# Mutating a minibinder against a Sutterellaceae methyltransferase

The starting design is a 92-residue helical minibinder that rests its second helix, and part of its third, against methylated-DNA--protein-cysteine methyltransferase from Sutterellaceae.

Target sequence, possibly one domain of the protein: MTAGVVVTETFASPCGDILLGSNDAGLVIADWTHGHHYGDVMKRLGRYLKNPEFTPGHHPVNERAAEELAEYFDGKRKVFDLPLIYYGTEFQKKVWQVLEAVPYATTTTYRELAMRLRMPQSARAVGAAVGLNPFAVIVPCHRVLGTDGSLTGYDGGFAAKKFLLAHEMPDLFPLETELPL

Starting binder sequence: SIEEEFDKILDEIFGDKELGKDEKYFLGIDAVLKELEGVELTEEEWESLDDIIALLAALAKVSEDTDSEEFKKIKEKAKSKYAKLIEKIKGR

Structure prediction before any mutation:
């Protein structure tokens, strides 16, 4: 069998474009096209899928993902119901699966995630895996903060993380147009 | 030996030109955690594991030249710490 096809579609969000990609198994990528780690995420996907073709087009899973993302940004969806397929190392997949469970309008820390993985001393390694999350917004890495409450580390950039937190928790993370700087 | 087995694992992972640096790092973590599956670690053993994980990150950063003195130095340190951890666990 030749390398498979990942059918792609771009979702325009209020805080940046998200590349959606699906194969016969399900959704395999939903990542910020401007993300710091976008190239690394794509390269990893290529290795695990043995150099698939990435082909723009329509795929029912991408269409459903776009619909659910639109509902999320419209304030009508708090939980995603999509067939996510994780490609990565066993450690990465464990981290992403725990991350997937962080509820809407809550935050956690890299240390707390490490504790949930029963690796309480490994927050740095957990943070590195969180940063390579293949499913922006859908798997909520934007909900992970530094231990001091800082908005450290986000693939889509500080502005996108701030937007998503403000969207979910406007009282706690207000979108101020002027900050005292 | 424990060191020789880990040396082969590290060479396989970090010598693979198809892998990105981040993937080398996480595959290294997988390899170490596989040997610890089902083991309840003490606080001291967790600290040793975290040191090994930090050394894996350092190896990934310099993995473009696995023949460099820097790579070799870090690899020997990682092997030594790994062997000490595994021996300690197996001895209790």
């Amino acid at each position: 069998m030749t390398a498979g096809v990942v059918v792609t579609e771009t979702f325009a969000s209020p805080c940046g474009d998200i590349l959606l990609g699906s194969n016969d198994a399900g959704l395999v990528i939903a990542d910020w096209t401007h993300g710091h780690h976008y190239g690394d995420v794509m390269k990893r996907l290529g290795r695990y899928l043995k150099n698939p073709e990435f082909t723009p087009g329509h795929h029912p899973v991408n269409e459903r993902a776009a619909e659910e993302l639109a509902e999320y940004f419209d304030g009508k969806r708090k939980v995603f119901d999509l067939p996510l397929i994780y490609y990565g190392t066993e450690f990465q997949k464990k981290v992403w699966q725990v991350l997937e469970a962080v509820p809407y309008a809550t935050t956690t820390t890299y240390r707390e995630l490490a504790m949930r993985l029963r690796m309480p001393q490994s927050a740095r390694a957990v943070g590195a895996a969180v940063g390579l999350n293949p499913f922006a917004v859908i798997v909520p890495c934007h909900r992970v903060l530094g231990t001091d409450g800082s908005l450290t580390g986000y693939d889509g950039g500080f502005a996108a993380k701030k937007f998503l937190l403000a969207h979910e928790m406007p009282d706690l993370f207000p979108l101020e147009t002027e900050l005292p700087l | 030996s424990i060191e020789e087995e880990f040396d082969k694992i590290l060479d396989e992972i970090f010598g693979d030109k198809e892998l990105g640096k981040d993937e080398k790092y996480f595959l290294g973590i997988d390899a170490v955690l596989k040997e610890l599956e089902g083991v309840e670690l003490t606080e001291e053993e967790w600290e040793s594991l975290d040191d090994i994980i930090a050394l894996l990150a350092a190896l990934a950063k310099v993995s473009e030249d696995t023949d460099s003195e820097e790579f070799k130095k870090i690899k020997e340190k990682a092997k030594s710490k790994y062997a000490k951890l595994i021996e300690k666990i197996k001895g209790r």

All structures and binding changes here are computed from modelled interfaces, not measured.

Along binder helix 2, E23 pairs with target R47, F26 sits among target T89, F91, Q92, A128, A129 and L132, and D30 hydrogen-bonds to the target backbone. From helix 3, W46 and D50 meet the target's R118–Q121 loop. Mutations are always in the binder, and each variant is compared with the parent, the best design so far.

## L19E

Problem: What does L19E do in the loop before helix 2?

Solution: It comes out behind in the prediction. L19 only grazes target R47, and although glutamate could pair with arginine, the variant has no reliable placement. So faint a contact hardly explains the loss.

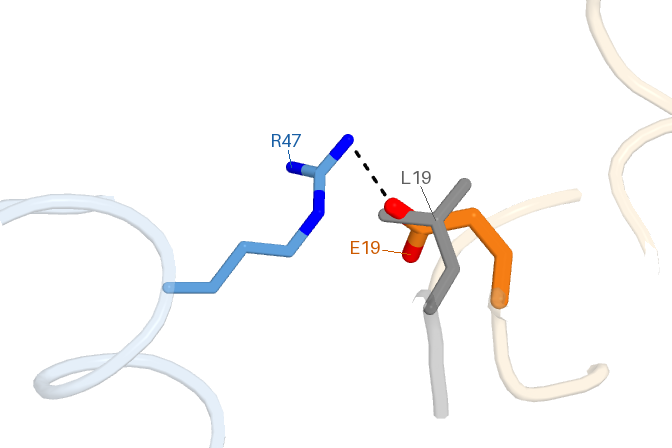
L19E beside target R47, with the old side chain gray, the new one orange and target residues blue. Here and below, any dashes link polar atoms that lie close in one sampled model; the text follows the consensus of the predictions, so the two can differ.

## E23R

Problem: How does E23R, in helix 2, fare?

Solution: The prediction puts it far behind. E23 forms a salt bridge with target R47 and a hydrogen bond to target Y48, whereas the variant finds no dependable pose. Reversing the charge probably turns attraction into repulsion.

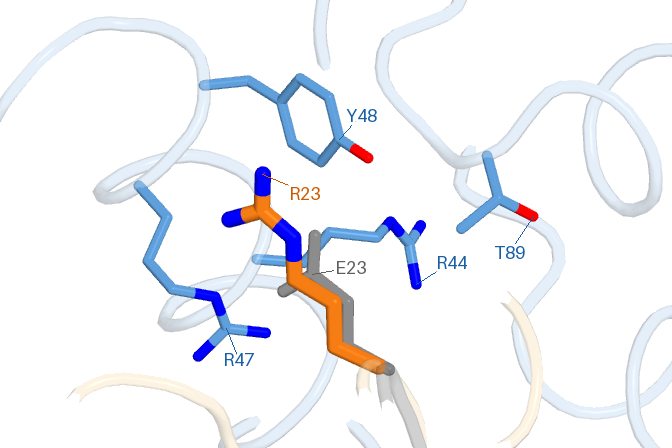
E23R laid onto the parent's pose, near target R44, R47, Y48 and T89.

## E23D

Problem: What about E23D at the same position?

Solution: It comes out far ahead and becomes the parent. Aspartate keeps the salt bridge to target R47 but gives up the bond to Y48. The shorter, less flexible acid may hold its charge in a better position.

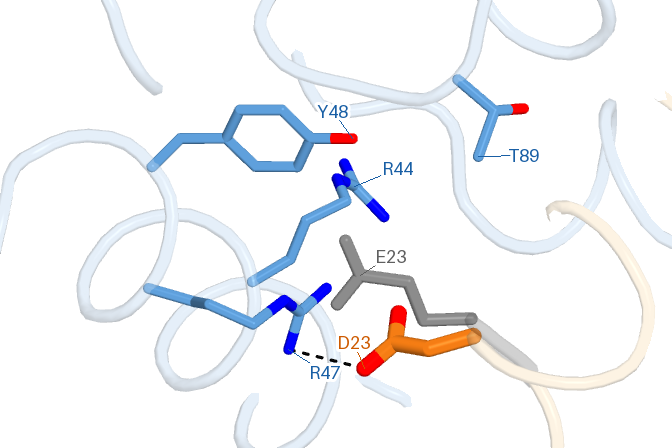
E23D with target R44, R47, Y48 and T89.

## I29T

Problem: Further along helix 2, what follows from I29T?

Solution: This variant lands far behind. I29 lies against target F91, and with threonine the complex is no longer modelled convincingly. A smaller, polar side chain is probably a poor cover for that ring.

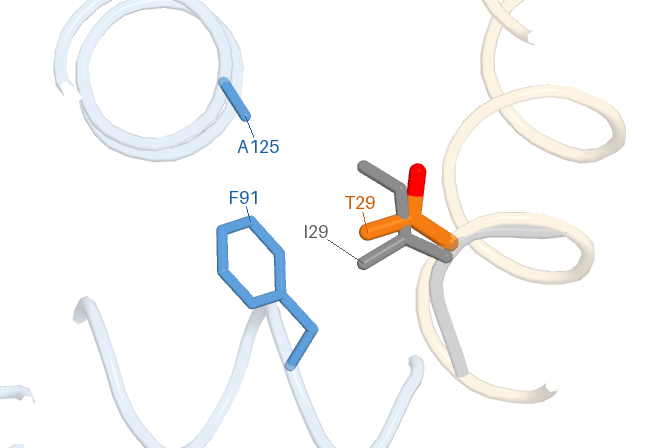
I29T overlaid on the parent's pose, with target F91 and A125.

## D23E/F26I

Problem: How do D23E/F26I perform together?

Solution: They fall far behind, with no settled binding mode. Binder position 23 returns to the longer acid opposite target R47, while isoleucine replaces the ring nestled between target F91 and L132. Either could contribute.

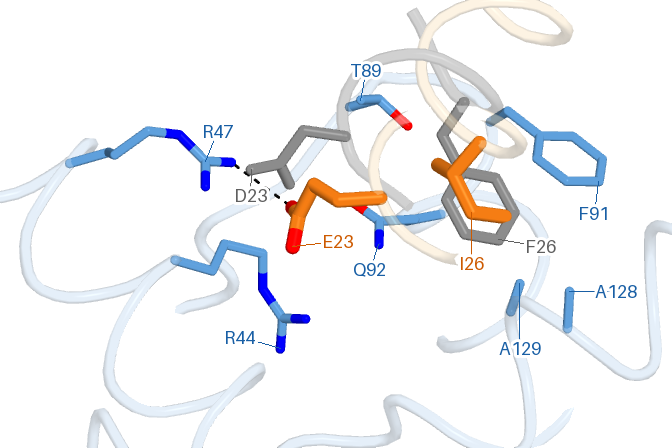
D23E/F26I near target R47, F91, Q92, A128 and A129.

## D30E

Problem: What is the effect of D30E in helix 2?

Solution: It trails by a wide margin, and its placement is uncertain. D30 touches target T89 and E90 and hydrogen-bonds to the backbone of E90 and F91, where a target helix begins. An extra methylene may overshoot those partners.

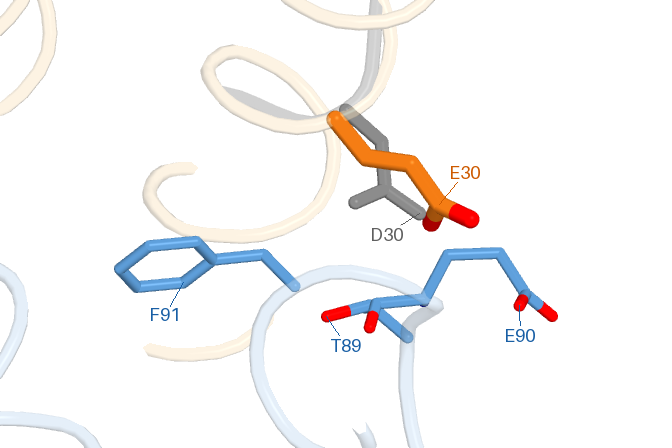
D30E laid onto the parent's pose, by target T89, E90 and F91.

## D23G/D50G

Problem: Where does D23G/D50G, a glycine in each contacting helix, end up?

Solution: Far behind, without a trustworthy pose. The side chains that met target R47 and Q121 are both gone, and glycine tends to loosen helices. The individual costs cannot be separated.

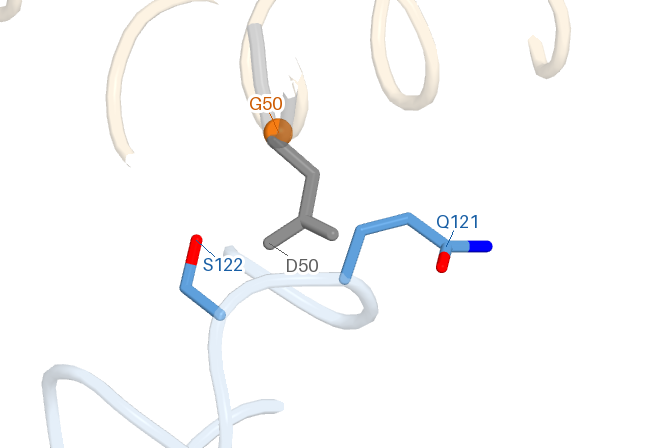
D50G beside target Q121 and S122.

## L19I

Problem: Back in the loop, what does L19I bring?

Solution: The prediction leaves it far behind. Isoleucine touches target R47, as leucine does in this parent, and binder D23 even gains contact with target R44. The contacts do not account for the drop.

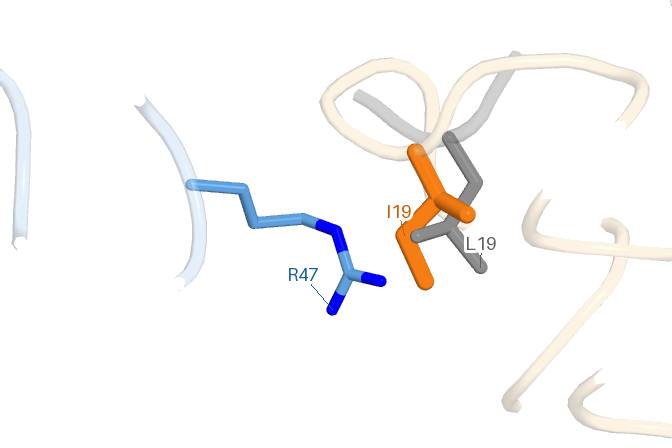
L19I next to target R47.

## L33E

Problem: How does helix 2 respond to L33E?

Solution: The variant comes out far behind and cannot be placed reliably. L33 leans on target M119, a nonpolar contact where a carboxylate would probably shed water for little return.

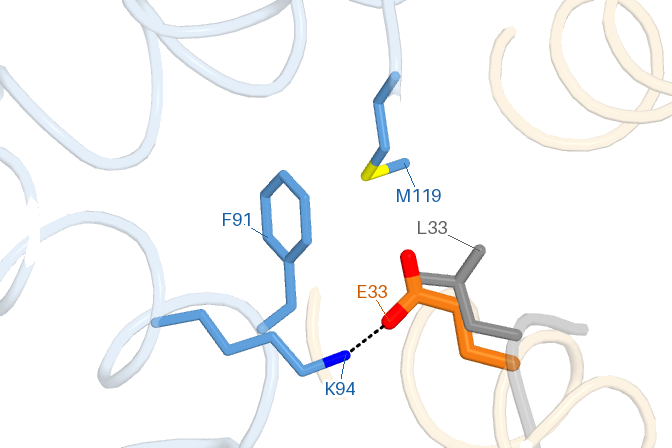
L33E with target F91, K94 and M119.

## D30N

Problem: What happens with D30N, which swaps an acid for its amide?

Solution: It too finishes far behind, with no clear pose. Asparagine matches aspartate's length, but the backbone at target E90 and F91 seems to need the charged carboxylate, a stronger hydrogen-bond acceptor.

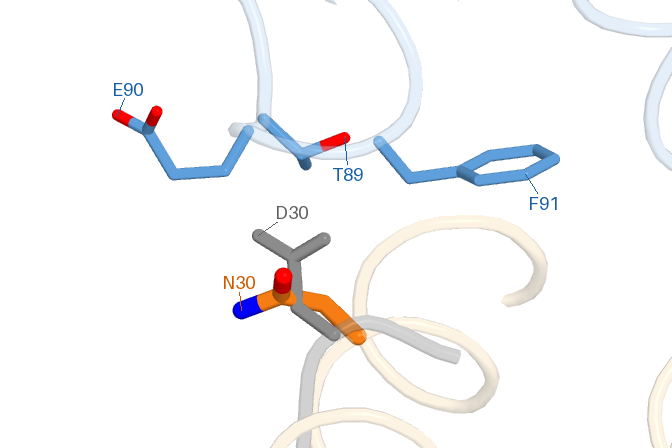
D30N facing target T89, E90 and F91.

## W46D/D50L

Problem: In helix 3, what comes of W46D/D50L?

Solution: The pair drops far behind, leaving the binding mode unresolved. In the parent, W46 covers target R118, M119 and P120, and D50 meets Q121. Losing the broad indole is a plausible cause, though neither mutation is tested alone.

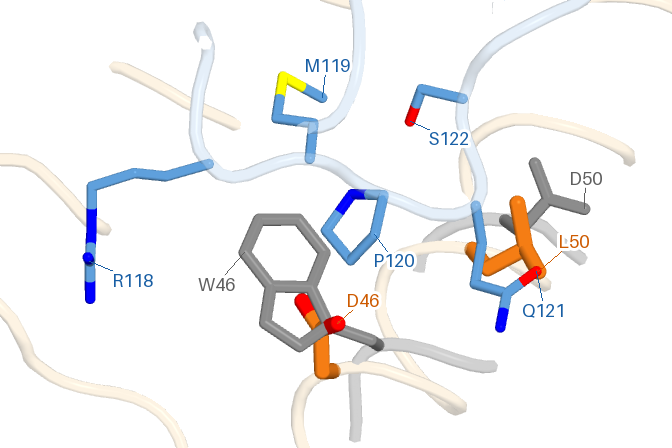
W46D/D50L along the target loop from R118 to S122.

## D50M/I86M

Problem: How does D50M/I86M, in helices 3 and 4, compare?

Solution: It comes out ahead and is the new parent. M50 keeps contact with target Q121 and extends to S122, while binder Y25 loses its contact with target A125. Binder position 86 has no lasting target contact before or after. Methionine's reach at 50 may help, but the gain belongs to the pair.

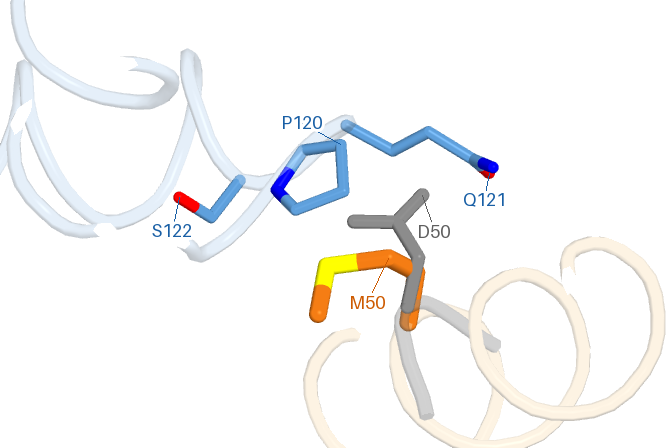
D50M with target P120, Q121 and S122.

## F26M

Problem: What does F26M do in helix 2?

Solution: The prediction sets it far behind, with no credible placement. F26 spans the patch from target T89 and F91 across to A128 and L132. Methionine is also hydrophobic, so the ring's breadth and rigidity probably matter.

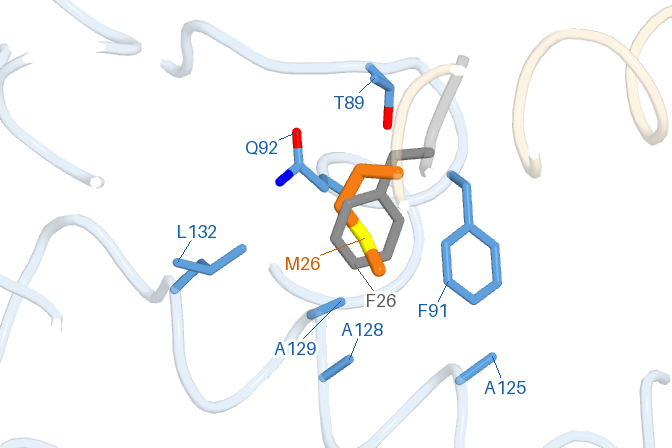
F26M among target T89, F91, Q92, A125, A128, A129 and L132.

## I53F

Problem: And I53F, in helix 3?

Solution: This variant moves ahead and takes over as parent. I53 scarcely reaches target A125, whereas phenylalanine rests against both A125 and M119. The larger ring appears to fill spare nonpolar space.

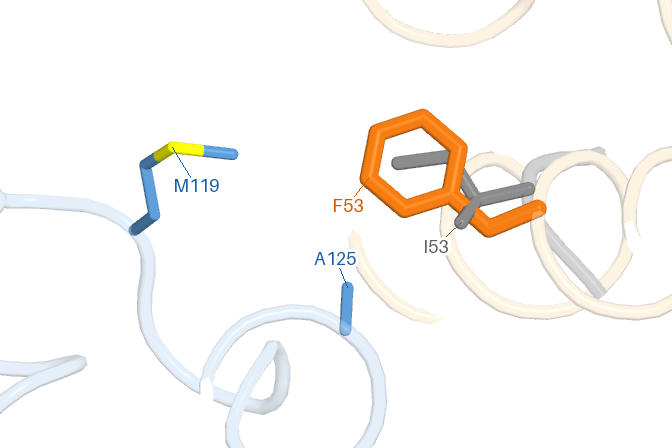
I53F with target M119 and A125.

## D16N/D23E

Problem: What results from D16N/D23E, in the loop and helix 2?

Solution: It comes out behind. Neither residue at binder position 16 holds a target contact. E23 keeps the salt bridge to target R47 and touches Y48. Binder D22 leaves target D40 to pair with R47, but binder L19 loses R47 and binder D30 loses target T89. The loss fits the earlier preference for aspartate at 23, although D16N may contribute.

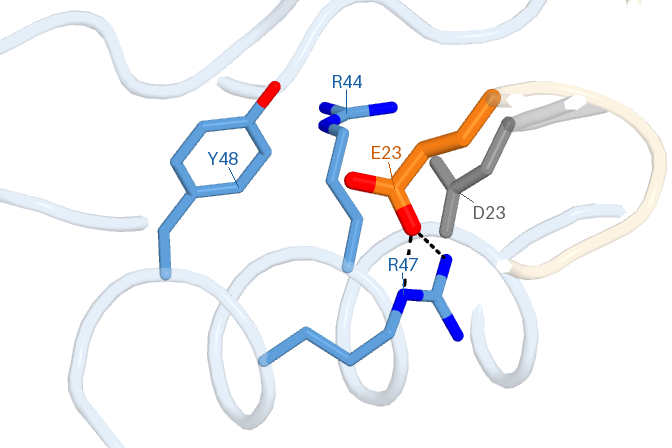
D23E near target R44, R47 and Y48.

## L19Y/D30M

Problem: How do L19Y/D30M fare in combination?

Solution: They lag far behind and yield no firm pose. Tyrosine adds bulk beside target R47, and methionine lacks the carboxylate that bonds to the backbone of target E90 and F91. Other mutations at each position lose ground alone, so both are suspect.

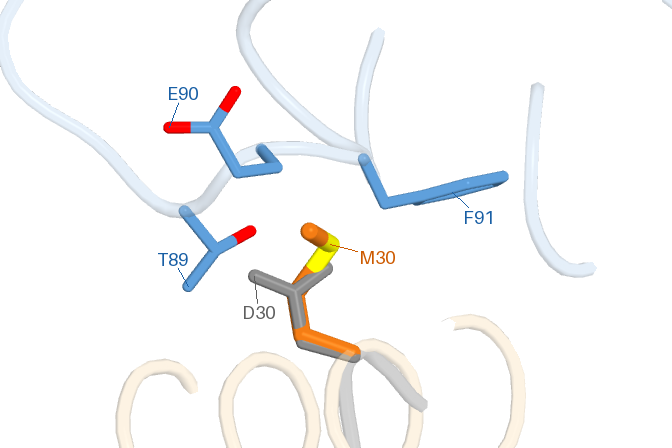
D30M superposed on the parent's pose, with target T89, E90 and F91.

## D30P

Problem: What is the outcome of D30P?

Solution: It ends far behind, its position on the target in doubt. Proline's side chain cannot make aspartate's bonds to target E90 and F91, and it may also kink binder helix 2.

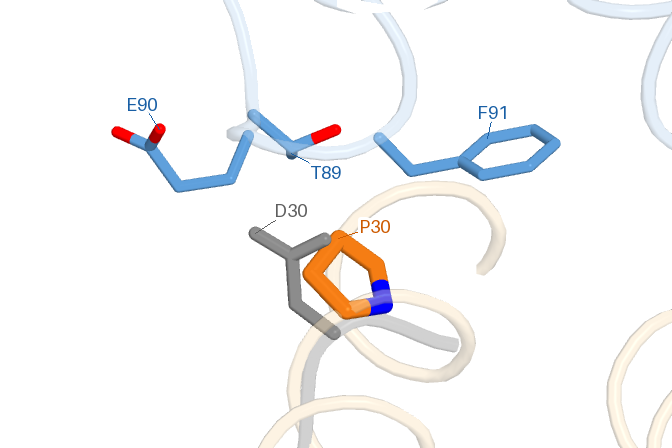
D30P laid onto the parent's pose, near target T89, E90 and F91.

## D22L

Problem: Near the start of helix 2, what does D22L change?

Solution: It comes out about level in the prediction, so the parent stays. D22 touches target L132 and sits near the like-charged target D40, while leucine contacts both. Removing that apparent repulsion brings no clear gain, perhaps because water already screens it.

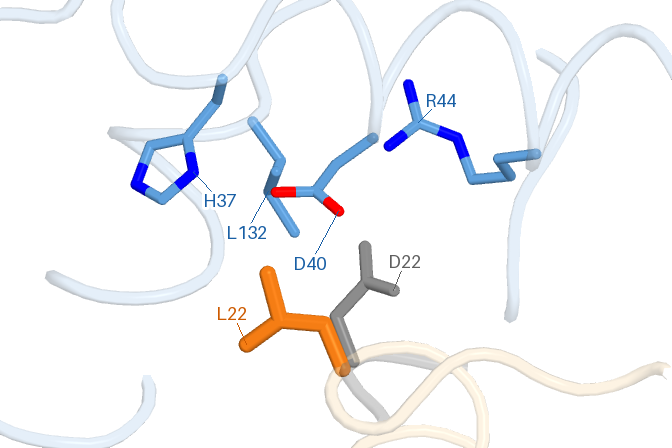
D22L with target H37, D40, R44 and L132.

## The final design

The best design carries E23D/D50M/I53F/I86M. It comes out far ahead of the start in the prediction, with a confidently modelled interface.

Final binder sequence: SIEEEFDKILDEIFGDKELGKDDKYFLGIDAVLKELEGVELTEEEWESLMDIFALLAALAKVSEDTDSEEFKKIKEKAKSKYAKLMEKIKGR

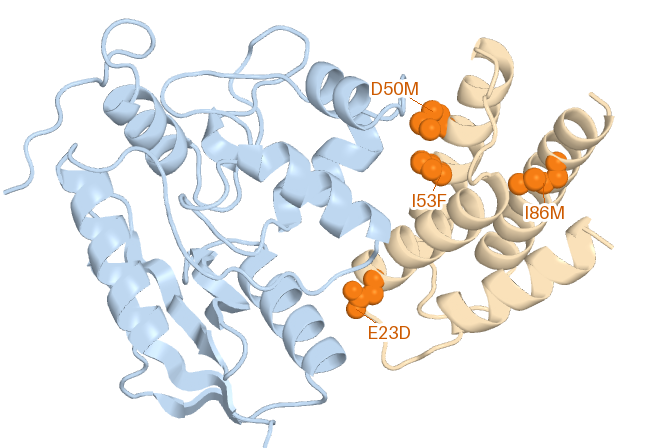
The final complex, with the target pale blue, the binder pale orange and side chains that differ from the start as orange spheres.

## What this target wants

The predictions favor a hydrophobic core on binder helix 2, flanked by short acids. F26 supplies a ring for the patch between target F91 and L132, with I29 and L33 covering target F91 and M119. D23 pairs with target R47, and D30 bonds to the backbone of target E90 and F91, where both length and charge seem to count.

On binder helix 3, they favor large, mostly nonpolar side chains: F53 against target M119 and A125 and, on evidence from paired mutations only, W46 and M50 along the target's M119–S122 loop. Leucine is the best residue tried at binder position 19, while position 22 accepts aspartate or leucine.

The predictions argue against a positive charge facing target R47, lengthening either key aspartate, neutralizing D30, removing the ring at 26, and putting polar side chains at 29 or 33.